# Side-chain swaps in an antibody against a DUF1492 domain-containing protein

The binder, an antibody Fv, covers a helical surface of a DUF1492 domain-containing protein, where arginines lie beside glutamines and a few nonpolar side chains. All structures here are computed, as is every verdict on whether a swap strengthens, weakens or maintains binding.

Target sequence: MTAKEYLKQARKLNTAINTKVEELHQLQLKASCVQSVAITERVMSSHDNSSNRTIDKIVDLQNEINAEVDKLVDLRAEIRAKIANVYNLTYISVLTNLYINCLTLEETAEKMDSDRRTVCRWHGQALQIFRKENKMV

Starting heavy and light chains: VH: QVQLVQSGAEVKKPGASVKVSCKASGYTFTEYAYHWVRQAPGQGLEWIGEFFPGIDHANYNEKFKSKATMTVDTSTNTAYMELSSLRSEDTAVYYCASERLPGNTYYIDYWGQGTLVTVSS VL: DIQMTQSPSSLSASVGDRVTITCSASSSVKGVYWYQQKPGKAPKLLIYDTSKLLSGVPSRFSGSGSGTDYTFTISSLQPEDIATYYCQQGEGSAITFGQGTKVEIK

This is the structural model for those sequences.
């Protein structure tokens, strides 16, 4: 596994989690609409299972998200320890912002009071040292 | 020592594409950024963009963003620049140049010999 | 983009003369780079970070300045110094060059 592939793992997992959080949001909106309708229908008719199935899907997705967040926390801790081996505050900051905080190059530049091209240069330099200090390809 | 050797001169018709190569030797390829610069006949230097092989990322001059595509092949230590939809004003010498990334100095220190691209009908 | 304006666009001087080229940036930059280009050749970097000479560059070349105003000087012009000289800045979204100054011997 290359150093760049290794560092991207947390970003990829973070993106996957965000996609699931959006899915959960849509299910919660659907459940609010169904629940409002079900309250009205309860006064007039017996319960059906459709709102229970939606709530079950919400719970299942919440559990799945929580499990993946736990994996992300562990993965970030591992990656952060390897980033620390770079032993340069500027390079540590660049790798942390890009791969732990999942900032774009533009966002990283703004946060570090710099410009996109300088961050690219720092990123290339940081990756070289990261590869060497962590004995990666 | 370190060298950048570019592909030979090209003659193209308007609307065509061209791909210029820049072979790096004597380098650890991923320790450098590779710049492309053009110079029209009798004119000054224009920066097209830079490519960072170590992070697989390109920054383009906005003027050239729809004209140029920069790529690399790390197995052959070669940088490429493709120019699309060529027009007569794209007639120029195209240089590749390298910037060493390790260290605290940020300057372009080695240049290829240049590639003349002539666009004529 | 930061525009770099060189002055003069061309000059003619005698061997031994002091030659001065100025470069003005459209907004403040942290430093500039100076290149020499002889006909048919790739540009050659002489000075980086405003005033630092590359190894092997003769001491008659010098640079100074800050902010928006930068100066390149040849203290005693030699015949081999006939070339076009460019300033360059490397900040912002794009690298930009001055339009060049052609230096000739009278």
């Amino acid at each position: 596994m290359t150093a760049k592939e290794y560092l991207k793992q947390a970003r990829k997992l973070n993106t996957a989690i965000n996609t699931k959080v959006e899915e959960l949001h849509q299910l919660q909106l659907k459940a609010s609409c169904v629940q409002s309708v079900a309250i009205t229908e309860r006064v007039m008719s017996s319960h059906d299972n459709s709102s229970n199935r939606t709530i079950d899907k919400i719970v299942d997705l919440q559990n799945e998200i929580n499990a993946e967040v736990d994996k992300l926390v562990d993965l970030r801790a591992e990656i952060r320890a390897k980033i620390a081996n770079v032993y340069n505050l500027t390079y540590i900051s660049v790798l942390t912002n890009l791969y732990i905080n999942c900032l774009t190059l533009e966002e990283t530049a703004e946060k570090m009071d710099s410009d996109r091209r300088t961050v690219c240069r720092w990123h290339g330099q940081a990756l070289q040292i990261f590869r060497k200090e962590n004995k990666m390809v | 020592q370190v060298q950048l050797v570019q592909s030979g001169a090209e003659v193209k018709k308007p609307g065509a594409s061209v791909k210029v190569s820049c072979k790096a030797s004597g380098y650890t390829f991923t320790e450098y950024a590779y710049h492309w610069v053009r110079q029209a006949p009798g004119q000054g230097l224009e920066w097209i963009g830079e490519f960072f092989p170590g992070i697989d990322h390109a920054n383009y001059n906005e003027k050239f963003k729809s004209k140029a595509t920069m790529t690399v092949d790390t197995s052959t230590n070669t940088a490429y620049m493709e120019l699309s939809s060529l027009r007569s004003e794209d007639t120029a010498v195209y240089y590749c140049a390298s910037e060493r990334l390790p260290g605290n100095t940020y300057y372009i220190d080695y240049w290829g010999q240049g590639t003349l691209v002539t666009v004529s009908s | 983009d930061i525009q770099m304006t060189q002055s003069p666009s061309s000059l003619s001087a005698s061997v031994g003369d002091r030659v001065t080229i100025t470069c003005s940036a459209s907004s403040s930059v942290k430093g500039v780079y100076w290149y020499q280009q002889k006909p048919g050749k790739a540009p050659k970097l002489l000075i980086y970070d405003t005033s630092k000479l590359l190894s092997g560059v003769p001491s008659r070349f010098s640079g100074s300045g800050s902010g928006t105003d930068y100066t390149f000087t040849i203290s005693s012009l030699q015949p081999e110094d006939i070339a076009t000289y460019y300033c360059q800045q490397g900040e912002g979204s794009a690298i930009t060059f001055g339009q060049g100054t052609k230096v000739e011997i009278k």

Numbering runs sequentially along each chain, without an antibody numbering scheme. Binder residues are labelled heavy or light. Each round makes one swap in the running best, initially the starting design.

## Round 1: heavy Asn59Val

Valine replaces heavy Asn59, a CDR-H2 residue that hydrogen-bonds to target Arg116 and rests against target Arg117. The variant ranks worse and is dropped. It yields no reliable model of the complex, but a plausible cause is that valine has no side-chain oxygen to accept a hydrogen bond from arginine.

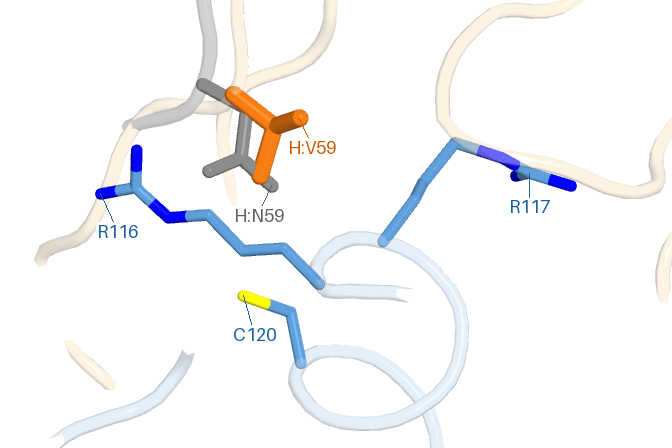
Heavy Asn59Val near target Arg116, Arg117 and Cys120, with the old side chain gray, the new one orange and target residues blue. These views use one predicted model apiece and draw its polar contacts as dashes; the text goes by what most predictions agree on, which may be fewer bonds.

## Round 2: heavy Ile55Asp

Heavy Ile55, also in CDR-H2, lies against target Cys120 and His123. Swapping it for aspartate is predicted to impair binding, so isoleucine stays. The variant's placement is uncertain. Covering this largely nonpolar spot with a carboxylate probably costs both hydrophobic contact and the charge's hydration.

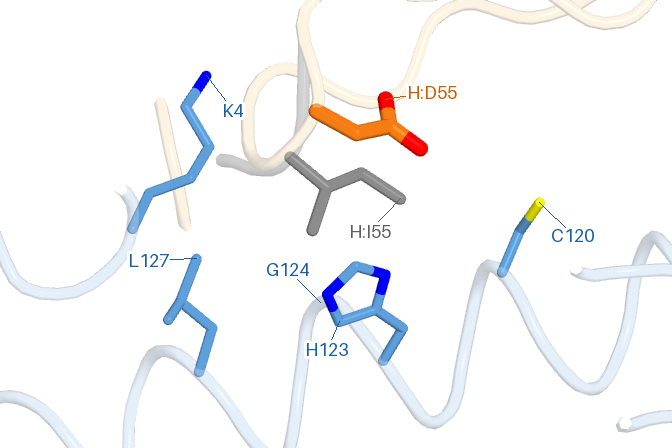
Heavy Ile55Asp laid onto the earlier design's pose, with target Lys4, Cys120, His123, Gly124 and Leu127.

## Round 3: heavy Asn59Tyr

Tyrosine now takes the place of heavy Asn59, beside target Arg116 and Arg117. This design ranks far worse and is set aside, with no dependable pose to inspect. Tyrosine can hydrogen-bond, but its ring may be too bulky and its hydroxyl too distant to stand in for the amide.

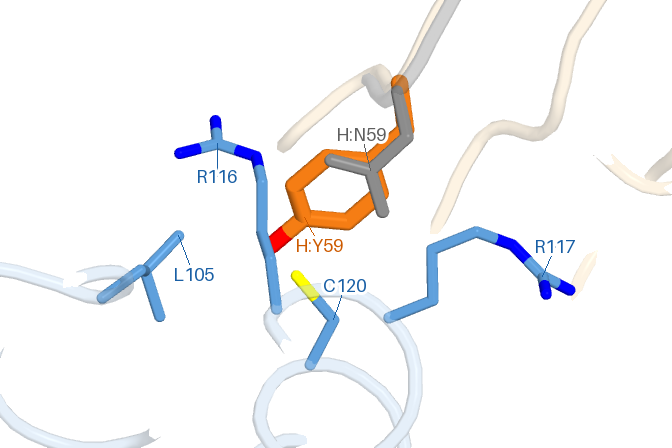
Heavy Asn59Tyr laid onto the earlier design's pose, with target Leu105, Arg116, Arg117 and Cys120.

## Round 4: heavy Leu101Arg

In CDR-H3, heavy Leu101 makes a backbone hydrogen bond to target Gln125. Changing it to arginine leaves predicted binding about the same, and leucine is retained. The arginine loses that bond and only grazes target Gln128, while the backbone of light Gly92 gains a bond to target Arg117. The loss and gain may cancel.

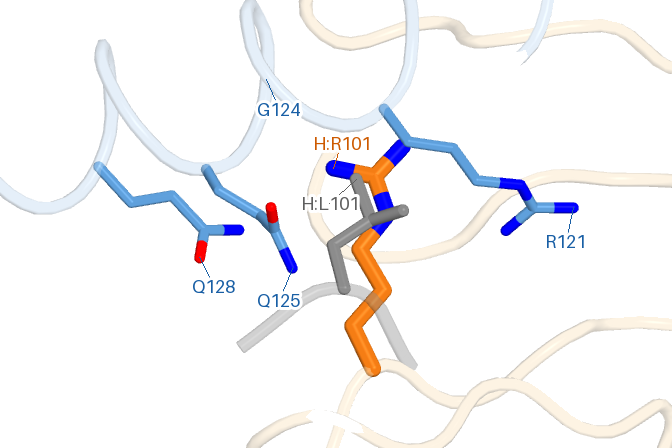
Heavy Leu101Arg with target Arg121, Gly124, Gln125 and Gln128.

## Round 5: light Ile95Trp

Light Ile95 in CDR-L3, which leans on target Arg117, becomes tryptophan. The swap is predicted to diminish binding sharply and is discarded. The complex cannot be modelled with confidence. Heavy Glu50, heavy Asn59 and light Gly90 already surround this arginine, so there may be no room for an indole.

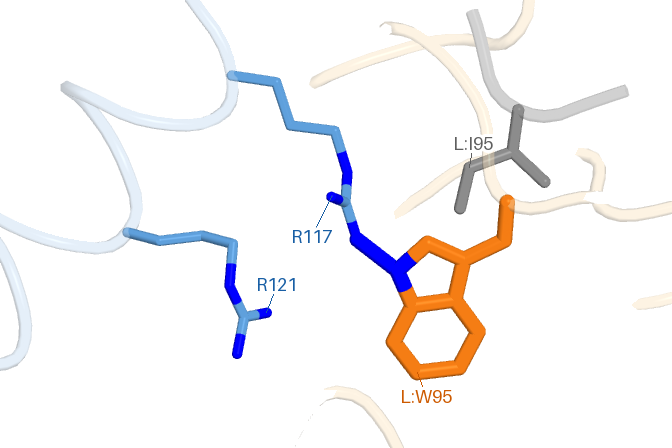
Light Ile95Trp with target Arg117 and Arg121.

## Round 6: heavy Glu50Val

Heavy Glu50 in CDR-H2 lies against target Arg117 and forms salt bridges with both it and target Arg121. With valine here, the design ranks far worse, and glutamate stays. No trustworthy pose emerges. Valine cannot pair with either arginine, which likely leaves positive charge unbalanced within the interface.

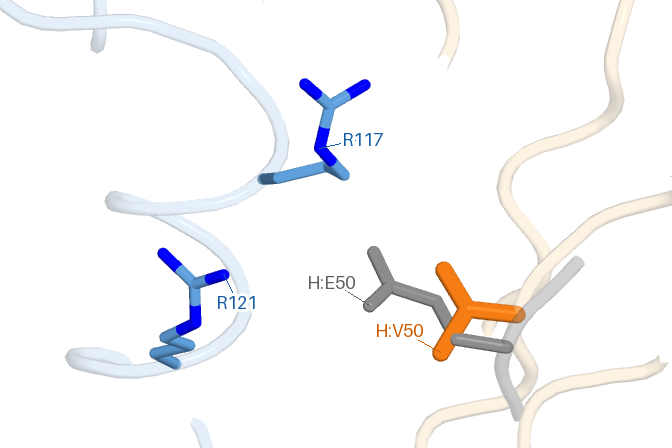
Heavy Glu50Val with target Arg117 and Arg121.

## Round 7: heavy Asn59Ser

Serine replaces heavy Asn59, the hydrogen-bond partner of target Arg116. Binding is predicted to be greatly impaired, and the swap is dropped. The pose is again unresolved, though serine may simply be too short. Together with valine and tyrosine, it suggests that the site needs asparagine's combination of reach, size and polarity.

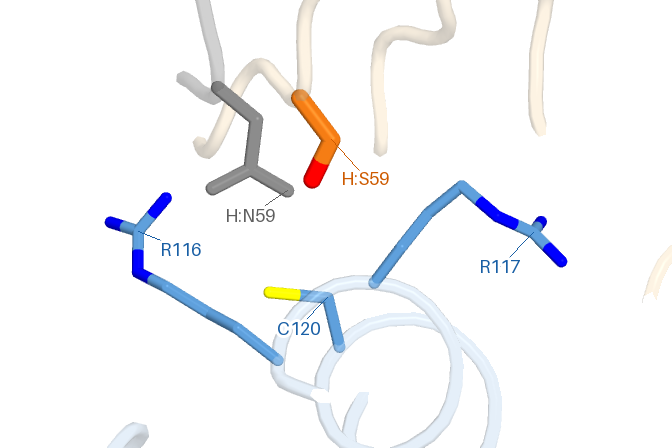
Heavy Asn59Ser with target Arg116, Arg117 and Cys120.

## Round 8: heavy Gly103Phe

Heavy Gly103 in CDR-H3 has no persistent contact with the target. A phenylalanine there ranks about level with the running best and is not adopted. The ring finds no lasting partner either, which probably explains its lack of effect. Elsewhere, heavy Asn59 reaches target Cys120 and the light Gly92 backbone bonds to target Arg117, while heavy Leu101 loses its bond to target Gln125.

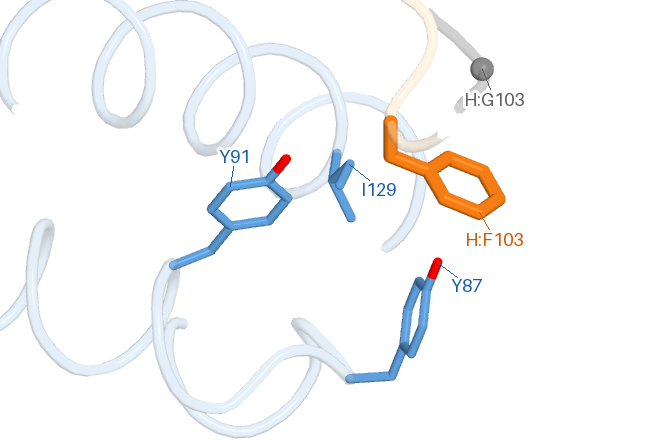
Heavy Gly103Phe, with the old binder laid onto the new pose, and target Tyr87, Tyr91 and Ile129.

## Round 9: heavy Glu31His

Histidine replaces heavy Glu31, a CDR-H1 residue that only brushes target Gln128. The variant ranks far worse, lacks a credible pose and is left behind. So slight a contact does not explain the drop. Losing a negative charge near target Arg131 is one possible cause.

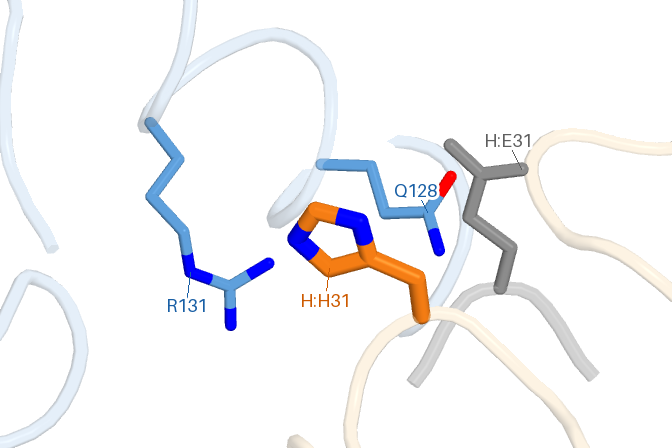
Heavy Glu31His with target Gln128 and Arg131.

## Round 10: light Ala94Ser

Light Ala94 in CDR-L3 makes only glancing contact with target Arg117. Swapping it for serine is predicted to improve binding, and this design becomes the running best.

Serine's contact is just as faint. Meanwhile, heavy Glu50 loses its salt bridge to target Arg121, heavy His57 its hydrogen bond to target Arg116, and heavy Asn59 its packing against target Arg117. The contacts do not account for the gain.

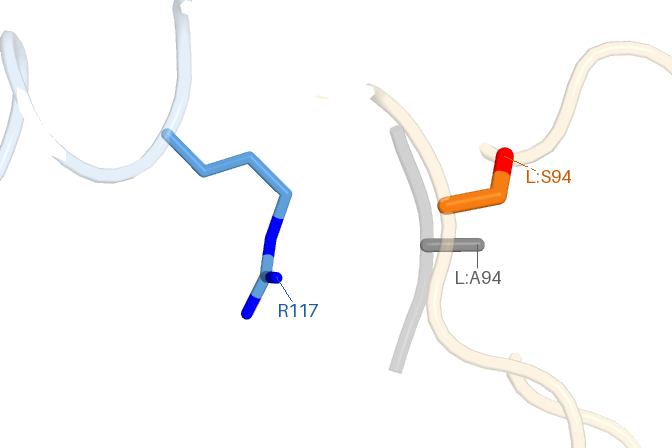
Light Ala94Ser with target Arg117.

## Round 11: heavy Ile55Leu

In the running best, heavy Ile55 touches target Cys120, His123 and Leu127, and its backbone hydrogen-bonds to target Lys4. The leucine variant ranks better and is carried forward along with light Ser94.

Leucine keeps target Cys120 and His123 and trades target Leu127 for Leu105. The backbone bond to target Lys4 passes to heavy Pro53, heavy Glu31 gains a salt bridge to target Arg131, and heavy Glu50 regains target Arg121. Unlike aspartate, leucine preserves the nonpolar contact, and branching farther from the backbone may let the loop seat better than isoleucine does.

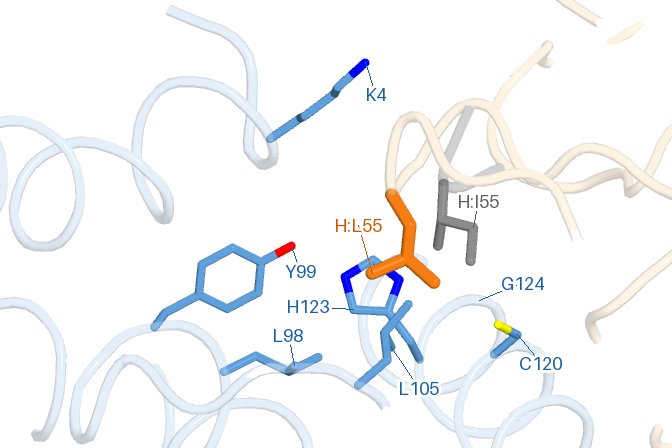
Heavy Ile55Leu with target Lys4, Leu98, Tyr99, Leu105, Cys120, His123 and Gly124.

## Round 12: heavy Leu101Asn

Heavy Leu101 now rests on target Arg121 and Gly124, besides its backbone bond to target Gln125. Asparagine in its place is predicted to diminish binding greatly and is rejected.

The new residue merely skims target Gln125 and Gln128. Heavy Pro102 loses contact with target Gln128, although heavy His57 gains target Cys120. A short polar side chain probably cannot hold the loop against this helix. The longer arginine was tolerated, but in the starting design, where leucine lacked this packing.

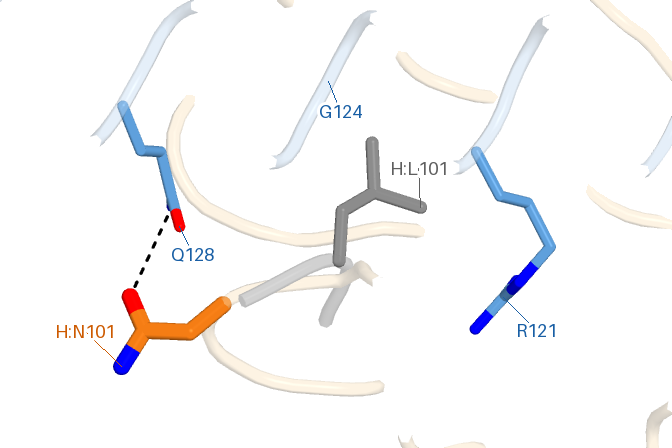
Heavy Leu101Asn with target Arg121, Gly124 and Gln128.

## Round 13: heavy Leu101Ile

Isoleucine replaces the same heavy Leu101, which spans target Arg121, Gly124 and Gln125. The design ranks worse, so leucine remains. Isoleucine keeps the packing against target Arg121 and Gly124, perhaps why it costs less than asparagine, but loses the bond to target Gln125. Branching next to the backbone, which leucine and arginine both lack, may shift the loop.

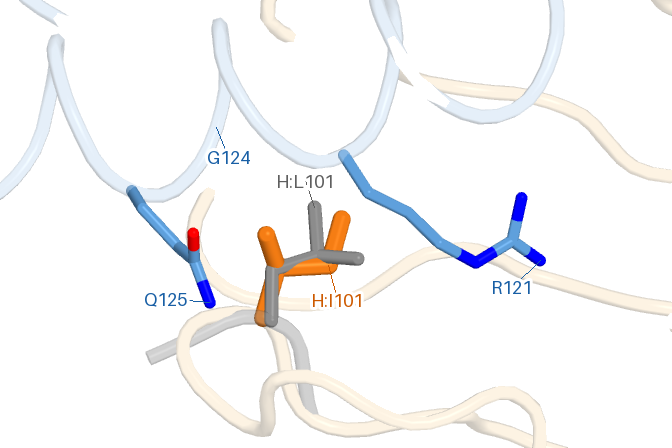
Heavy Leu101Ile with target Arg121, Gly124 and Gln125.

## Round 14: heavy His57Asp

Heavy His57 in CDR-H2, at this stage touching only target Leu105, becomes aspartate. The swap is predicted to boost binding and joins light Ser94 and heavy Leu55 in the running best.

Aspartate keeps the contact with target Leu105 and adds a salt bridge to target Arg116, which also gains a hydrogen bond from the heavy Ala58 backbone. The carboxylate likely helps because it has an arginine within reach, whereas at heavy position 55 it would face a mostly nonpolar patch.

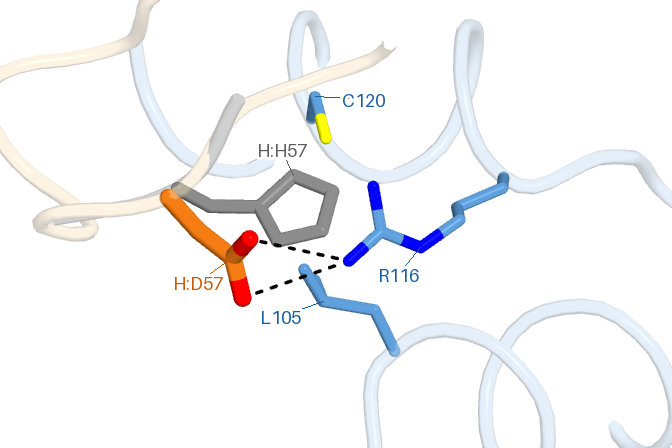
Heavy His57Asp with target Leu105, Arg116 and Cys120.

## Round 15: heavy Glu31Tyr

Tyrosine replaces heavy Glu31, which now lies against target Gln128 and forms a salt bridge with target Arg131. This is predicted to impair binding, and glutamate is kept.

The ring rests on target Arg131 without pairing its charge. Heavy Leu101 loses target Arg121 and Gln125, and heavy Asn104 also loses its bond to target Gln125, though the heavy Gly103 backbone gains one. As with histidine, the missing negative charge is the likely cause.

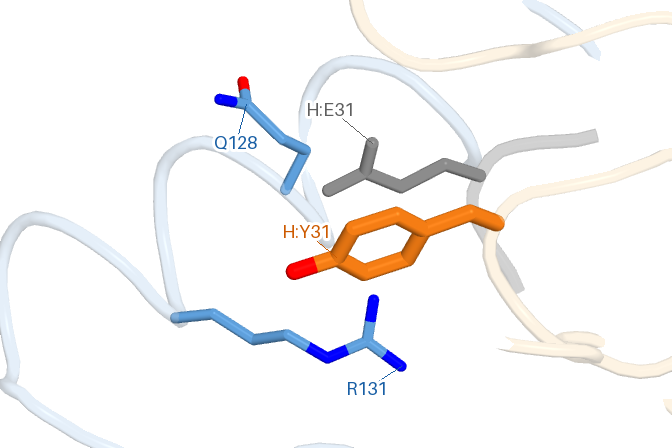
Heavy Glu31Tyr with target Gln128 and Arg131.

## The final design

The best design overall carries light Ala94Ser, heavy Ile55Leu and heavy His57Asp. It ranks far better than the start, and its interface is predicted with confidence.

Final heavy and light chains: VH: QVQLVQSGAEVKKPGASVKVSCKASGYTFTEYAYHWVRQAPGQGLEWIGEFFPGLDDANYNEKFKSKATMTVDTSTNTAYMELSSLRSEDTAVYYCASERLPGNTYYIDYWGQGTLVTVSS VL: DIQMTQSPSSLSASVGDRVTITCSASSSVKGVYWYQQKPGKAPKLLIYDTSKLLSGVPSRFSGSGSGTDYTFTISSLQPEDIATYYCQQGEGSSITFGQGTKVEIK

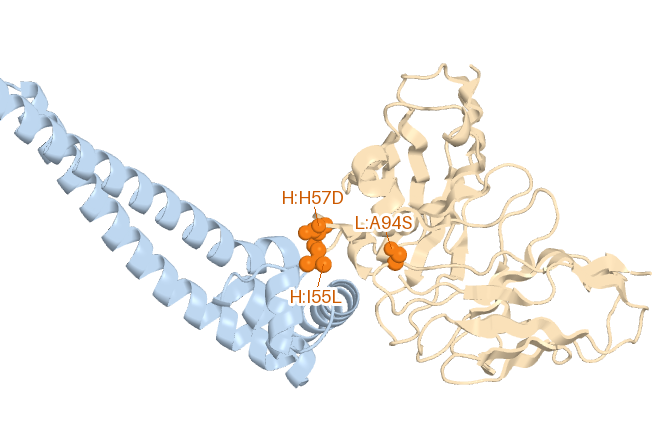
The whole final complex, with the target pale blue, the binder pale orange and the side chains that differ from the start as orange spheres.

## What this target wants from a binder

The predictions favor acidic side chains placed opposite the target's basic ones. Heavy Glu50 pairs with target Arg117 and Arg121, heavy Asp57 with target Arg116, and heavy Glu31 with target Arg131. Heavy Glu99 meets target Arg121 and heavy Asp56 meets target Lys4 and Lys8, though neither position was varied.

Between these charges, the models favor leucine at heavy 55, against target Leu105, Cys120 and His123, and at heavy 101, against target Arg121 and Gly124. The untested heavy Phe52 and Tyr106 add aromatic packing on target Arg121. Heavy 59 does best as asparagine, bonded to target Arg116. Around target Arg117, the backbones of light Gly90 and Gly92 supply hydrogen bonds, and serine is preferred to alanine at light 94 for reasons that remain unclear.

The predictions argue against removing the acids at heavy 31 and 50, putting aspartate at heavy 55, using asparagine or isoleucine at heavy 101, and adding large rings at heavy 59 or light 95.